# Side-chain changes in a nanobody against V-type ATP synthase subunit F

The target was bacterial V-type ATP synthase subunit F.

Target sequence: MKIFCISDNIDTNIGLRLAGVDGIVVHEREEVLKAIEEARKDKELGILIITRKLAQLVPEVIDELKLSASLPLVVEIPDRHLKKDEDNDYITRYVRDSIGIKV

Starting nanobody, numbered sequentially along the chain: EVQLLESGGGEVQPGGSLRLSCAASGFTFSIFASSWYRQAPGKQREWVSTINVFGRTKYAESVKGRFTISRDNAKNTLYLQMSSLRAEDTAVYYCARGLTVRLTTREEDYDVWGQGTLVTVKP

The predicted pose of the binder on its target:
Amino acid sequence: MKIFCISDNIDTNIGLRLAGVDGIVVHEREEVLKAIEEARKDKELGILIITRKLAQLVPEVIDELKLSASLPLVVEIPDRHLKKDEDNDYITRYVRDSIGIKV
Amino acid sequence: EVQLLESGGGEVQPGGSLRLSCAASGFTFSIFASSWYRQAPGKQREWVSTINVFGRTKYAESVKGRFTISRDNAKNTLYLQMSSLRAEDTAVYYCARGLTVRLTTREEDYDVWGQGTLVTVKP
Repeated sequence: MKIFCISDNIDTNIGLRLAGVDGIVVHEREEVLKAIEEARKDKELGILIITRKLAQLVPEVIDELKLSASLPLVVEIPDRHLKKDEDNDYITRYVRDSIGIKV
Repeated sequence: EVQLLESGGGEVQPGGSLRLSCAASGFTFSIFASSWYRQAPGKQREWVSTINVFGRTKYAESVKGRFTISRDNAKNTLYLQMSSLRAEDTAVYYCARGLTVRLTTREEDYDVWGQGTLVTVKP
């Protein structure tokens, strides 16, 4: 199962990358829309992680993804300024707890 | 495993053409900004060209008008079409994946690099 992260800051991206989650850093609505469009082309994508700030830029797309019966599952994570080591573990656990997947 | 593999290098006469390829595995290449860099013997690696997720392109002044960066999303592959080659184009060419969707020429903004492919333009 593949997990992909769309985040608004590099610290979140690096933190999830250390936990084995690939991702991209974007900042504006146009970029978020494109990243979601391209990420959905991967048929192996099971989970799409997005920071709340970015989800708020594309609420119509997030709502449609959450209502869909098909993958990926959408998980919104906090927009915290995180210290690398401590905050990486928190975000990883937050994702796991939100979707019930053992990692 | 996220990997980039360049190919298509070789020897060519001045004024000739080559097409370099960079095959991506383990990720969807089209979601990232992508660049070509090159390194001549004894010199620092220099930026050549970038294409962003929206298809916008940027070129180093030394290659503008002669090189074309492109991407085939169905093949998950980045290309560099080189024409009107000159001796100073001799270098190892690298492809790289960016951390962001934006056009950037800074090496630190790229997190995955290929092994390189050698292009030799004989004098």

All structures and binding effects here are model predictions, and experiments might show something different.

## The middle of CDR3

The first trial made the change V101->M in the nanobody's CDR3 loop, and binding was predicted to be better than that of the starting design. Valine had rested against the target's I24, V26 and E31. Methionine kept those partners and also reached K34 and A35 on the target's helix. Its longer, flexible side chain probably spanned strand and helix more fully, although the binder's I31 lost touch with target A39, and its F54 eased away from target E31 and K34. M101 was carried forward.

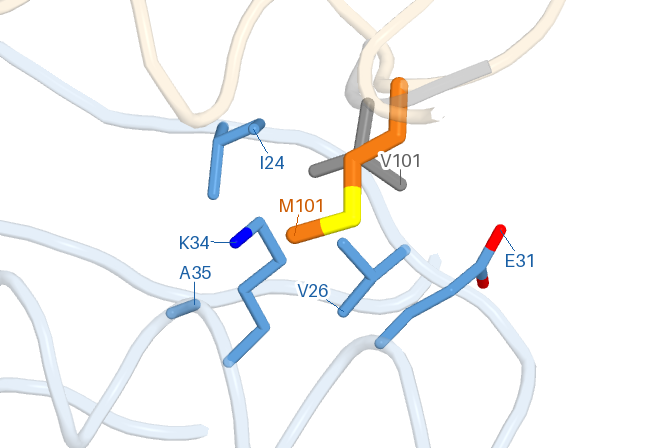
V101->M beside target I24, V26, E31, K34 and A35, with the old side chain in gray, the new one in orange and target residues in blue. Here and below, any dashes link polar atoms that lie close in one sampled model; the description keeps to bonds found in a majority of the models.

Next door, R102->W came out as a probable large setback for binding. Arginine had lain against the target's H27 and formed salt bridges with its E28 and E31 in the starting design. The tryptophan variant could not be placed reliably, but a bulky, neutral ring would presumably give up that attraction to the acidic pair. R102 stayed.

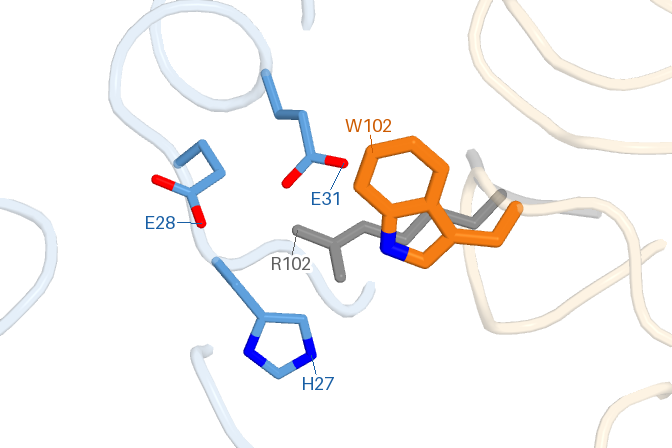
R102->W laid onto the earlier design's pose, near target H27, E28 and E31.

## CDR1 at the target's helix

With S30->K in CDR1, the binder's hold on the target was expected to loosen sharply. Serine had made a hydrogen bond to the target's E38. Lysine might seem a natural partner for a glutamate, yet no trustworthy pose emerged for this variant. The spot may suit a short hydroxyl group and leave too little room for a long, charged chain. Serine was retained.

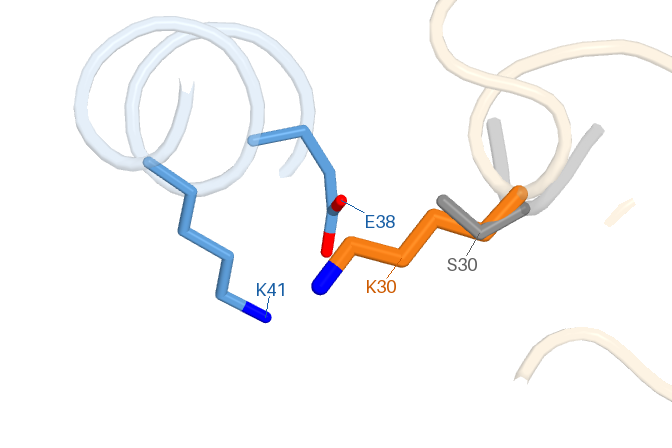
S30->K overlaid on the earlier design's pose, with target E38 and K41.

## CDR3 along the strand and the neighboring helix

After L99->I in CDR3, predicted binding was better than that of the best design so far. Leucine had contributed a hydrogen bond between its backbone and that of V25, on a target strand. Isoleucine preserved the bond and added contact with the target's I10. Branching closer to the backbone suits an extended chain, and here it may also have brought nonpolar surface within reach of that helix residue. I99 joined M101 in the design.

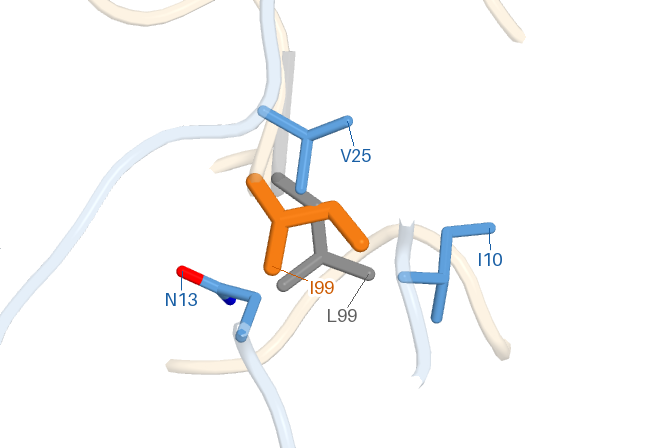
L99->I with target I10, N13 and V25.

The next trial, T100->W, was scored as a likely major loss of binding. The binder's threonine had started out hydrogen-bonded to the backbone of target V25, though by now it only grazed I24 and V25. Tryptophan gave no dependable pose to inspect. One reading is that a large ring crowded the place where CDR3 ran along the strand, since light contact need not mean spare room. The change was dropped.

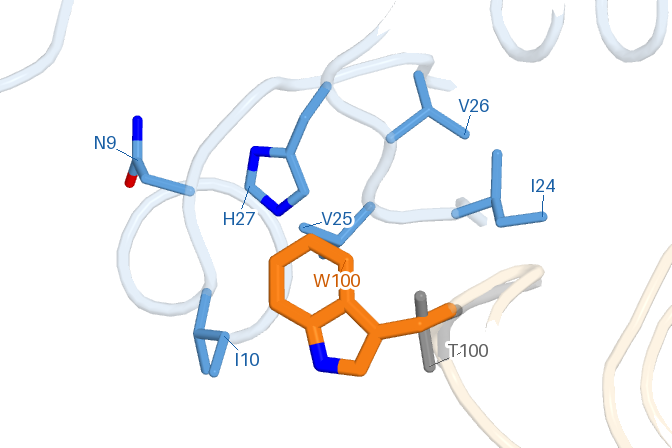
T100->W laid onto the earlier design's pose, among target N9, I10, I24, V25, V26 and H27.

With D111->W, farther along CDR3, the binder's grip was predicted to stay about the same. Aspartate had formed a salt bridge with the target's R17 while sitting near the like charge of its D22. Tryptophan instead lay across target I10, N13, I14 and R17, with a backbone hydrogen bond to R17.

Other contacts shifted too. The binder's F27 met target F4 as its I31 left that residue, its I99 traded target I10 for I24, and its R97 was no longer close to target R17. Gains and losses plausibly canceled out, and D111 remained.

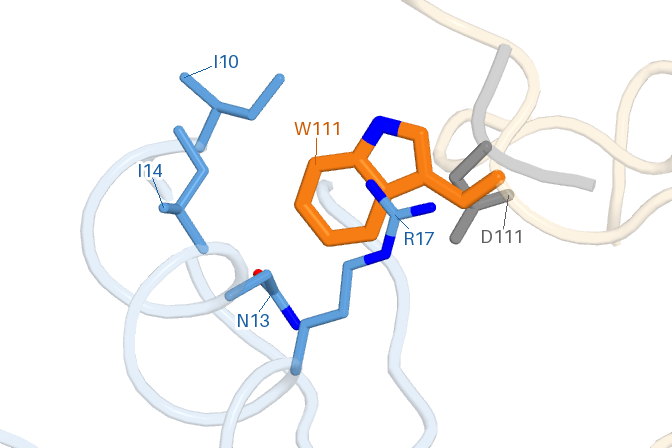
D111->W with target I10, N13, I14 and R17.

## CDR2 at the target's helix

Binding after F54->Y in CDR2 was computed to be better than that of the best design so far. Phenylalanine had only brushed the target's E30 and K34, whereas tyrosine settled against K34. An aromatic ring can lie along the carbon chain of a lysine, and the added hydroxyl may suit these charged surroundings, although no new hydrogen bond appeared. Y54 was carried forward with I99 and M101.

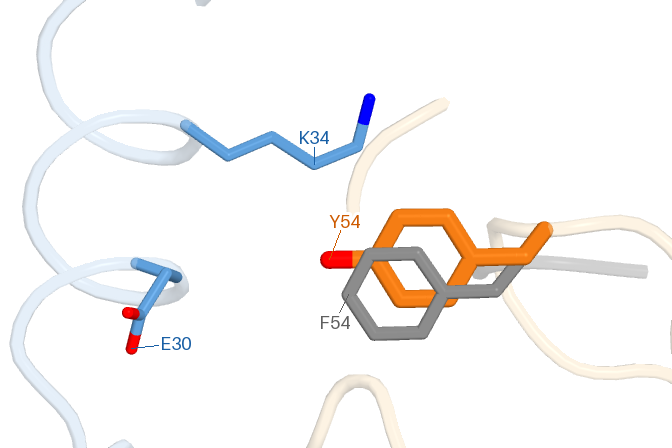
F54->Y beside target E30 and K34.

## CDR3 between strand and helices

Back in CDR3, M101->K was a probable severe impairment to binding. Methionine had nestled among the target's I24, V26, E31, K34 and A35, and the lysine variant could not be positioned with confidence. Lysine has a similar reach, but it would likely bring a charge onto nonpolar surface, a cost that nearby target E31 apparently could not repay. Methionine stayed.

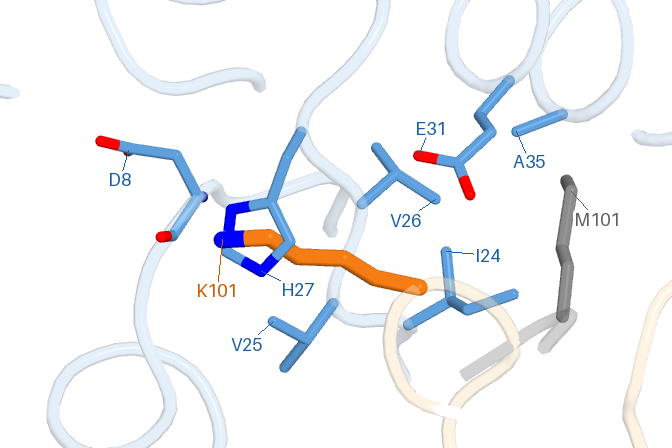
M101->K overlaid on the earlier design's pose, with target residues including I24, V26, E31 and A35.

With I99->L, which restored the starting residue, the binder's hold was expected to loosen. The backbone hydrogen bond to target V25 survived, but isoleucine's packing against I10 and V25 disappeared. The binder's T100 picked up contact with V25, seemingly too little to compensate. This agreed with the earlier trial at this position and suggested that shape mattered even between side chains of equal size. I99 was kept.

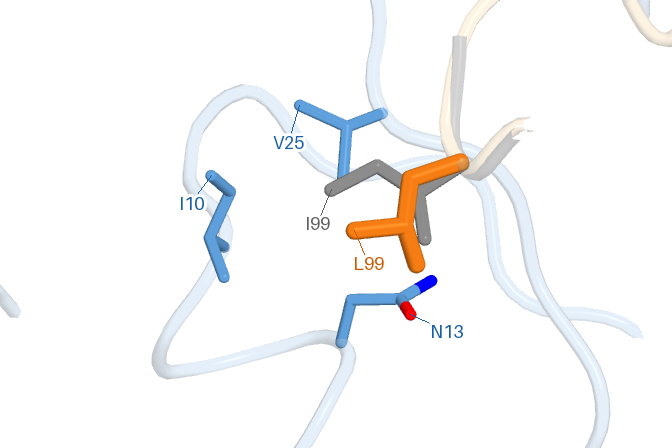
I99->L with target I10, N13 and V25.

After M101->L, modeled binding was far worse than that of the best design so far. Leucine still touched the target's I24, V26 and E31 but missed K34 and A35, just as valine had. The binder's I99 also lost its packing on target V25, while its I31 regained target A39 and its T100 hydrogen-bonded to the V25 backbone. Being nonpolar seemed insufficient here without methionine's unbranched reach toward the helix. Leucine was set aside.

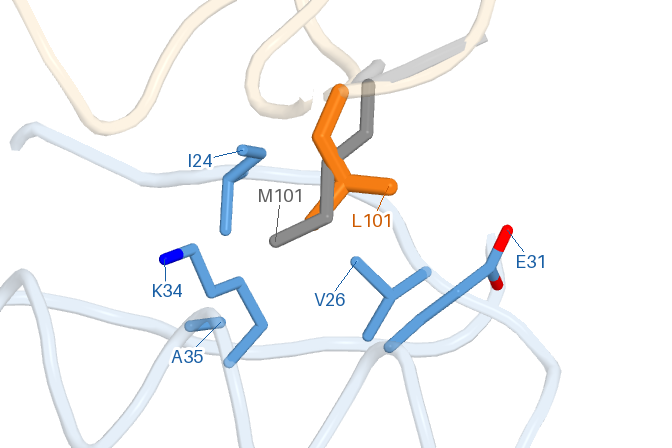
M101->L among target I24, V26, E31, K34 and A35.

## CDR1 and CDR3 around the target's strands

In CDR1, F27->K registered as a probable loss of affinity. Phenylalanine had only skimmed the target's D22. Lysine lay against target D42 instead, without a salt bridge, and the binder's I99 lost its packing on target V25. These small shifts did not clearly explain the result, and the ring may have helped support the shape of CDR1 itself. F27 remained.

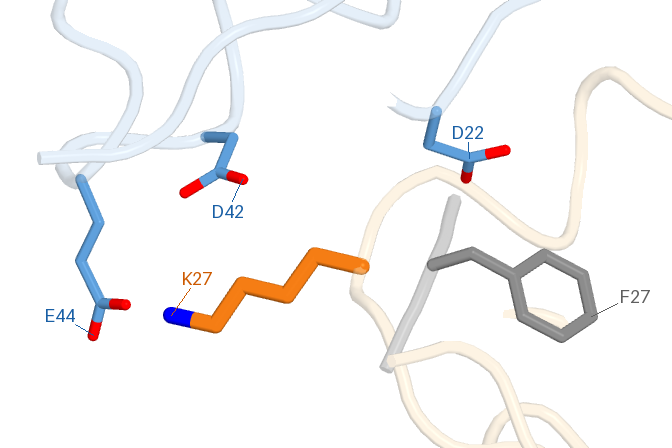
F27->K with target D22, D42 and E44.

With M101->E in CDR3, the binder's grip was predicted to weaken greatly. No reliable pose showed what became of methionine's contacts across the strand and helix. Glutamate would probably put a negative charge near the target's nonpolar I24 and V26 and its acidic E31. Taken with the lysine trial, this suggested that neither charge suited the position, and M101 was retained.

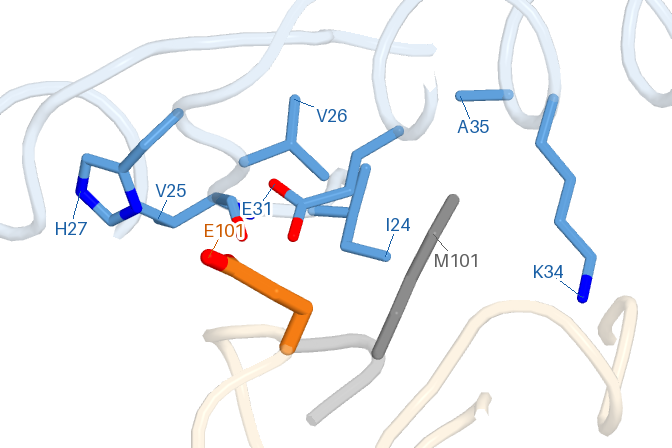
M101->E among target I24, V25, V26, H27, E31, K34 and A35.

Binding after I31->V in CDR1 was predicted to fall below that of the best design so far. Isoleucine had touched the target's F4, I24 and E38. Valine, one carbon smaller, kept I24 and E38 but no longer reached F4, and the binder's I99 again lost its packing on target V25. The extra carbon probably helped cover the nonpolar face of the target's strands, and I31 stayed.

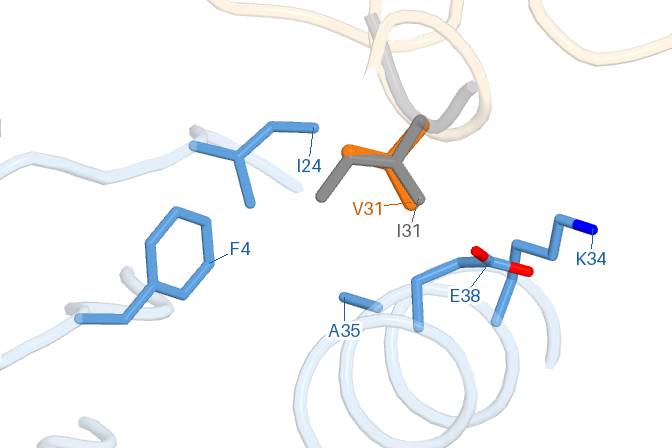
I31->V with target F4, I24, K34, A35 and E38.

The charge reversal R97->D, at the start of CDR3, was a likely heavy blow to binding. Arginine had formed a salt bridge with the target's D22, despite lying near the target's positive R17. The aspartate variant yielded no convincing pose. It would presumably repel D22, and may have been too short to benefit from R17. The change was not kept.

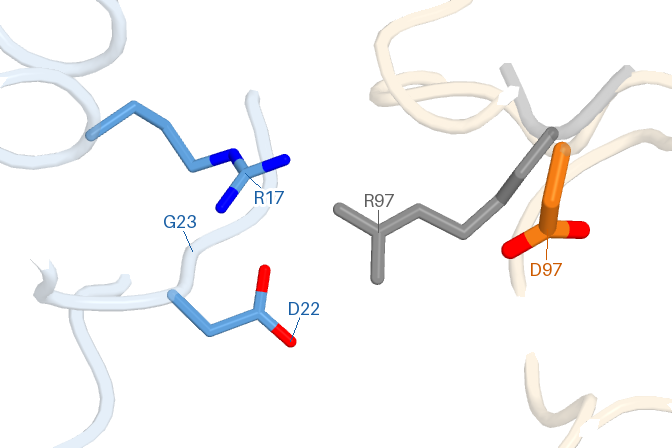
R97->D laid onto the earlier design's pose, near target R17, D22 and G23.

With F32->V in CDR1, the binder's hold was expected to become much looser. The phenylalanine ring had covered the target's F4, G23 and I24, while valine reached only I24. Glycine has no side chain, so target G23 probably left a shallow space that a broad ring could fill and valine could not. F32 was retained.

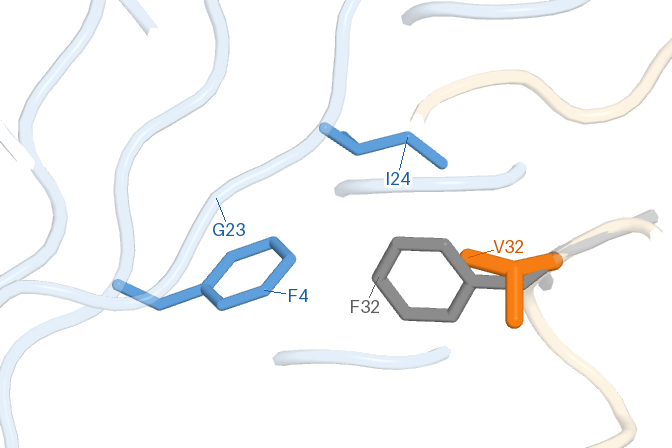
F32->V beside target F4, G23 and I24.

After I31->A, computed binding was far worse than that of the best design so far. Alanine kept contact with the target's E38 but lost both F4 and I24. From isoleucine to valine to alanine, nonpolar contact and predicted binding declined together, which suggested that this position needed enough bulk to reach the strands. Isoleucine stayed in place.

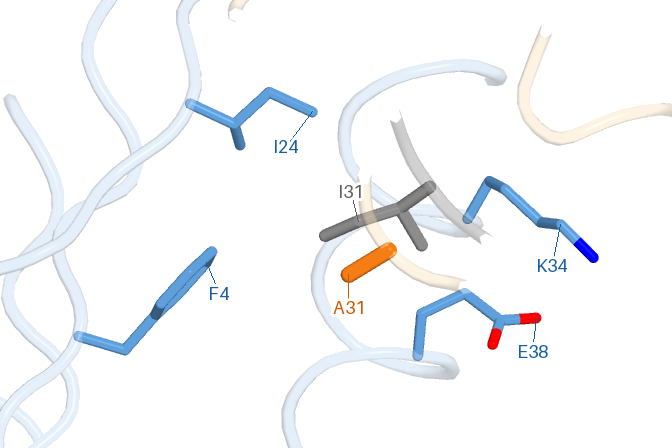
I31->A with target F4, I24, K34 and E38.

## The whole interface

The best design in the series combined F54->Y, L99->I and V101->M. Its predicted binding ranked far above that of the start, and its interface was modeled with moderate confidence.

Final sequence: EVQLLESGGGEVQPGGSLRLSCAASGFTFSIFASSWYRQAPGKQREWVSTINVYGRTKYAESVKGRFTISRDNAKNTLYLQMSSLRAEDTAVYYCARGITMRLTTREEDYDVWGQGTLVTVKP

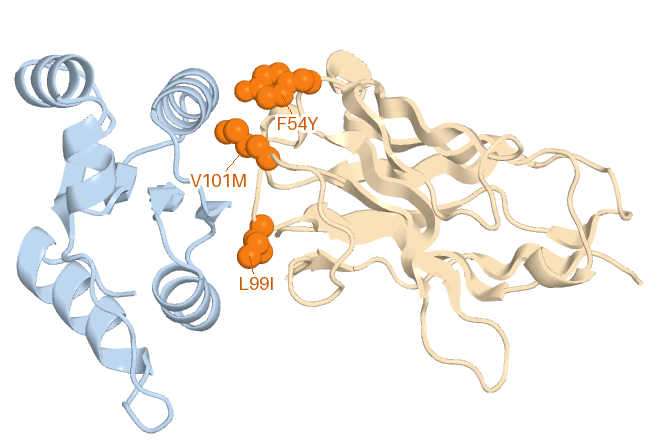
The final complex, with the target in pale blue, the binder in pale orange and side chains that differ from the start as orange spheres.

The predictions favored a binder that covered the target's nonpolar strand residues and reached the helices beside them. In CDR3, that meant long, uncharged methionine at 101, spanning from target I24 and V26 to K34 and A35, and isoleucine at 99, touching target I10 while its backbone bonded to V25. In CDR1, it meant isoleucine at 31 and an aromatic ring at 32, both over target F4 and I24. In CDR2, tyrosine at 54 was preferred against target K34.

Around that core, the predictions favored keeping the binder's small S30 for target E38, its R97 for target D22, and its F27. They also preferred arginine to tryptophan at binder position 102, although its early salt bridges were not among the final contacts. Position 111 was more tolerant, accepting either aspartate's salt bridge or tryptophan's packing.

The binder changes to avoid, by these predictions, were a charge or a shorter, branched side chain at 101, leucine at 99, smaller residues at 31 or 32, tryptophan at 100 or 102, lysine at 27 or 30, and a negative charge at 97.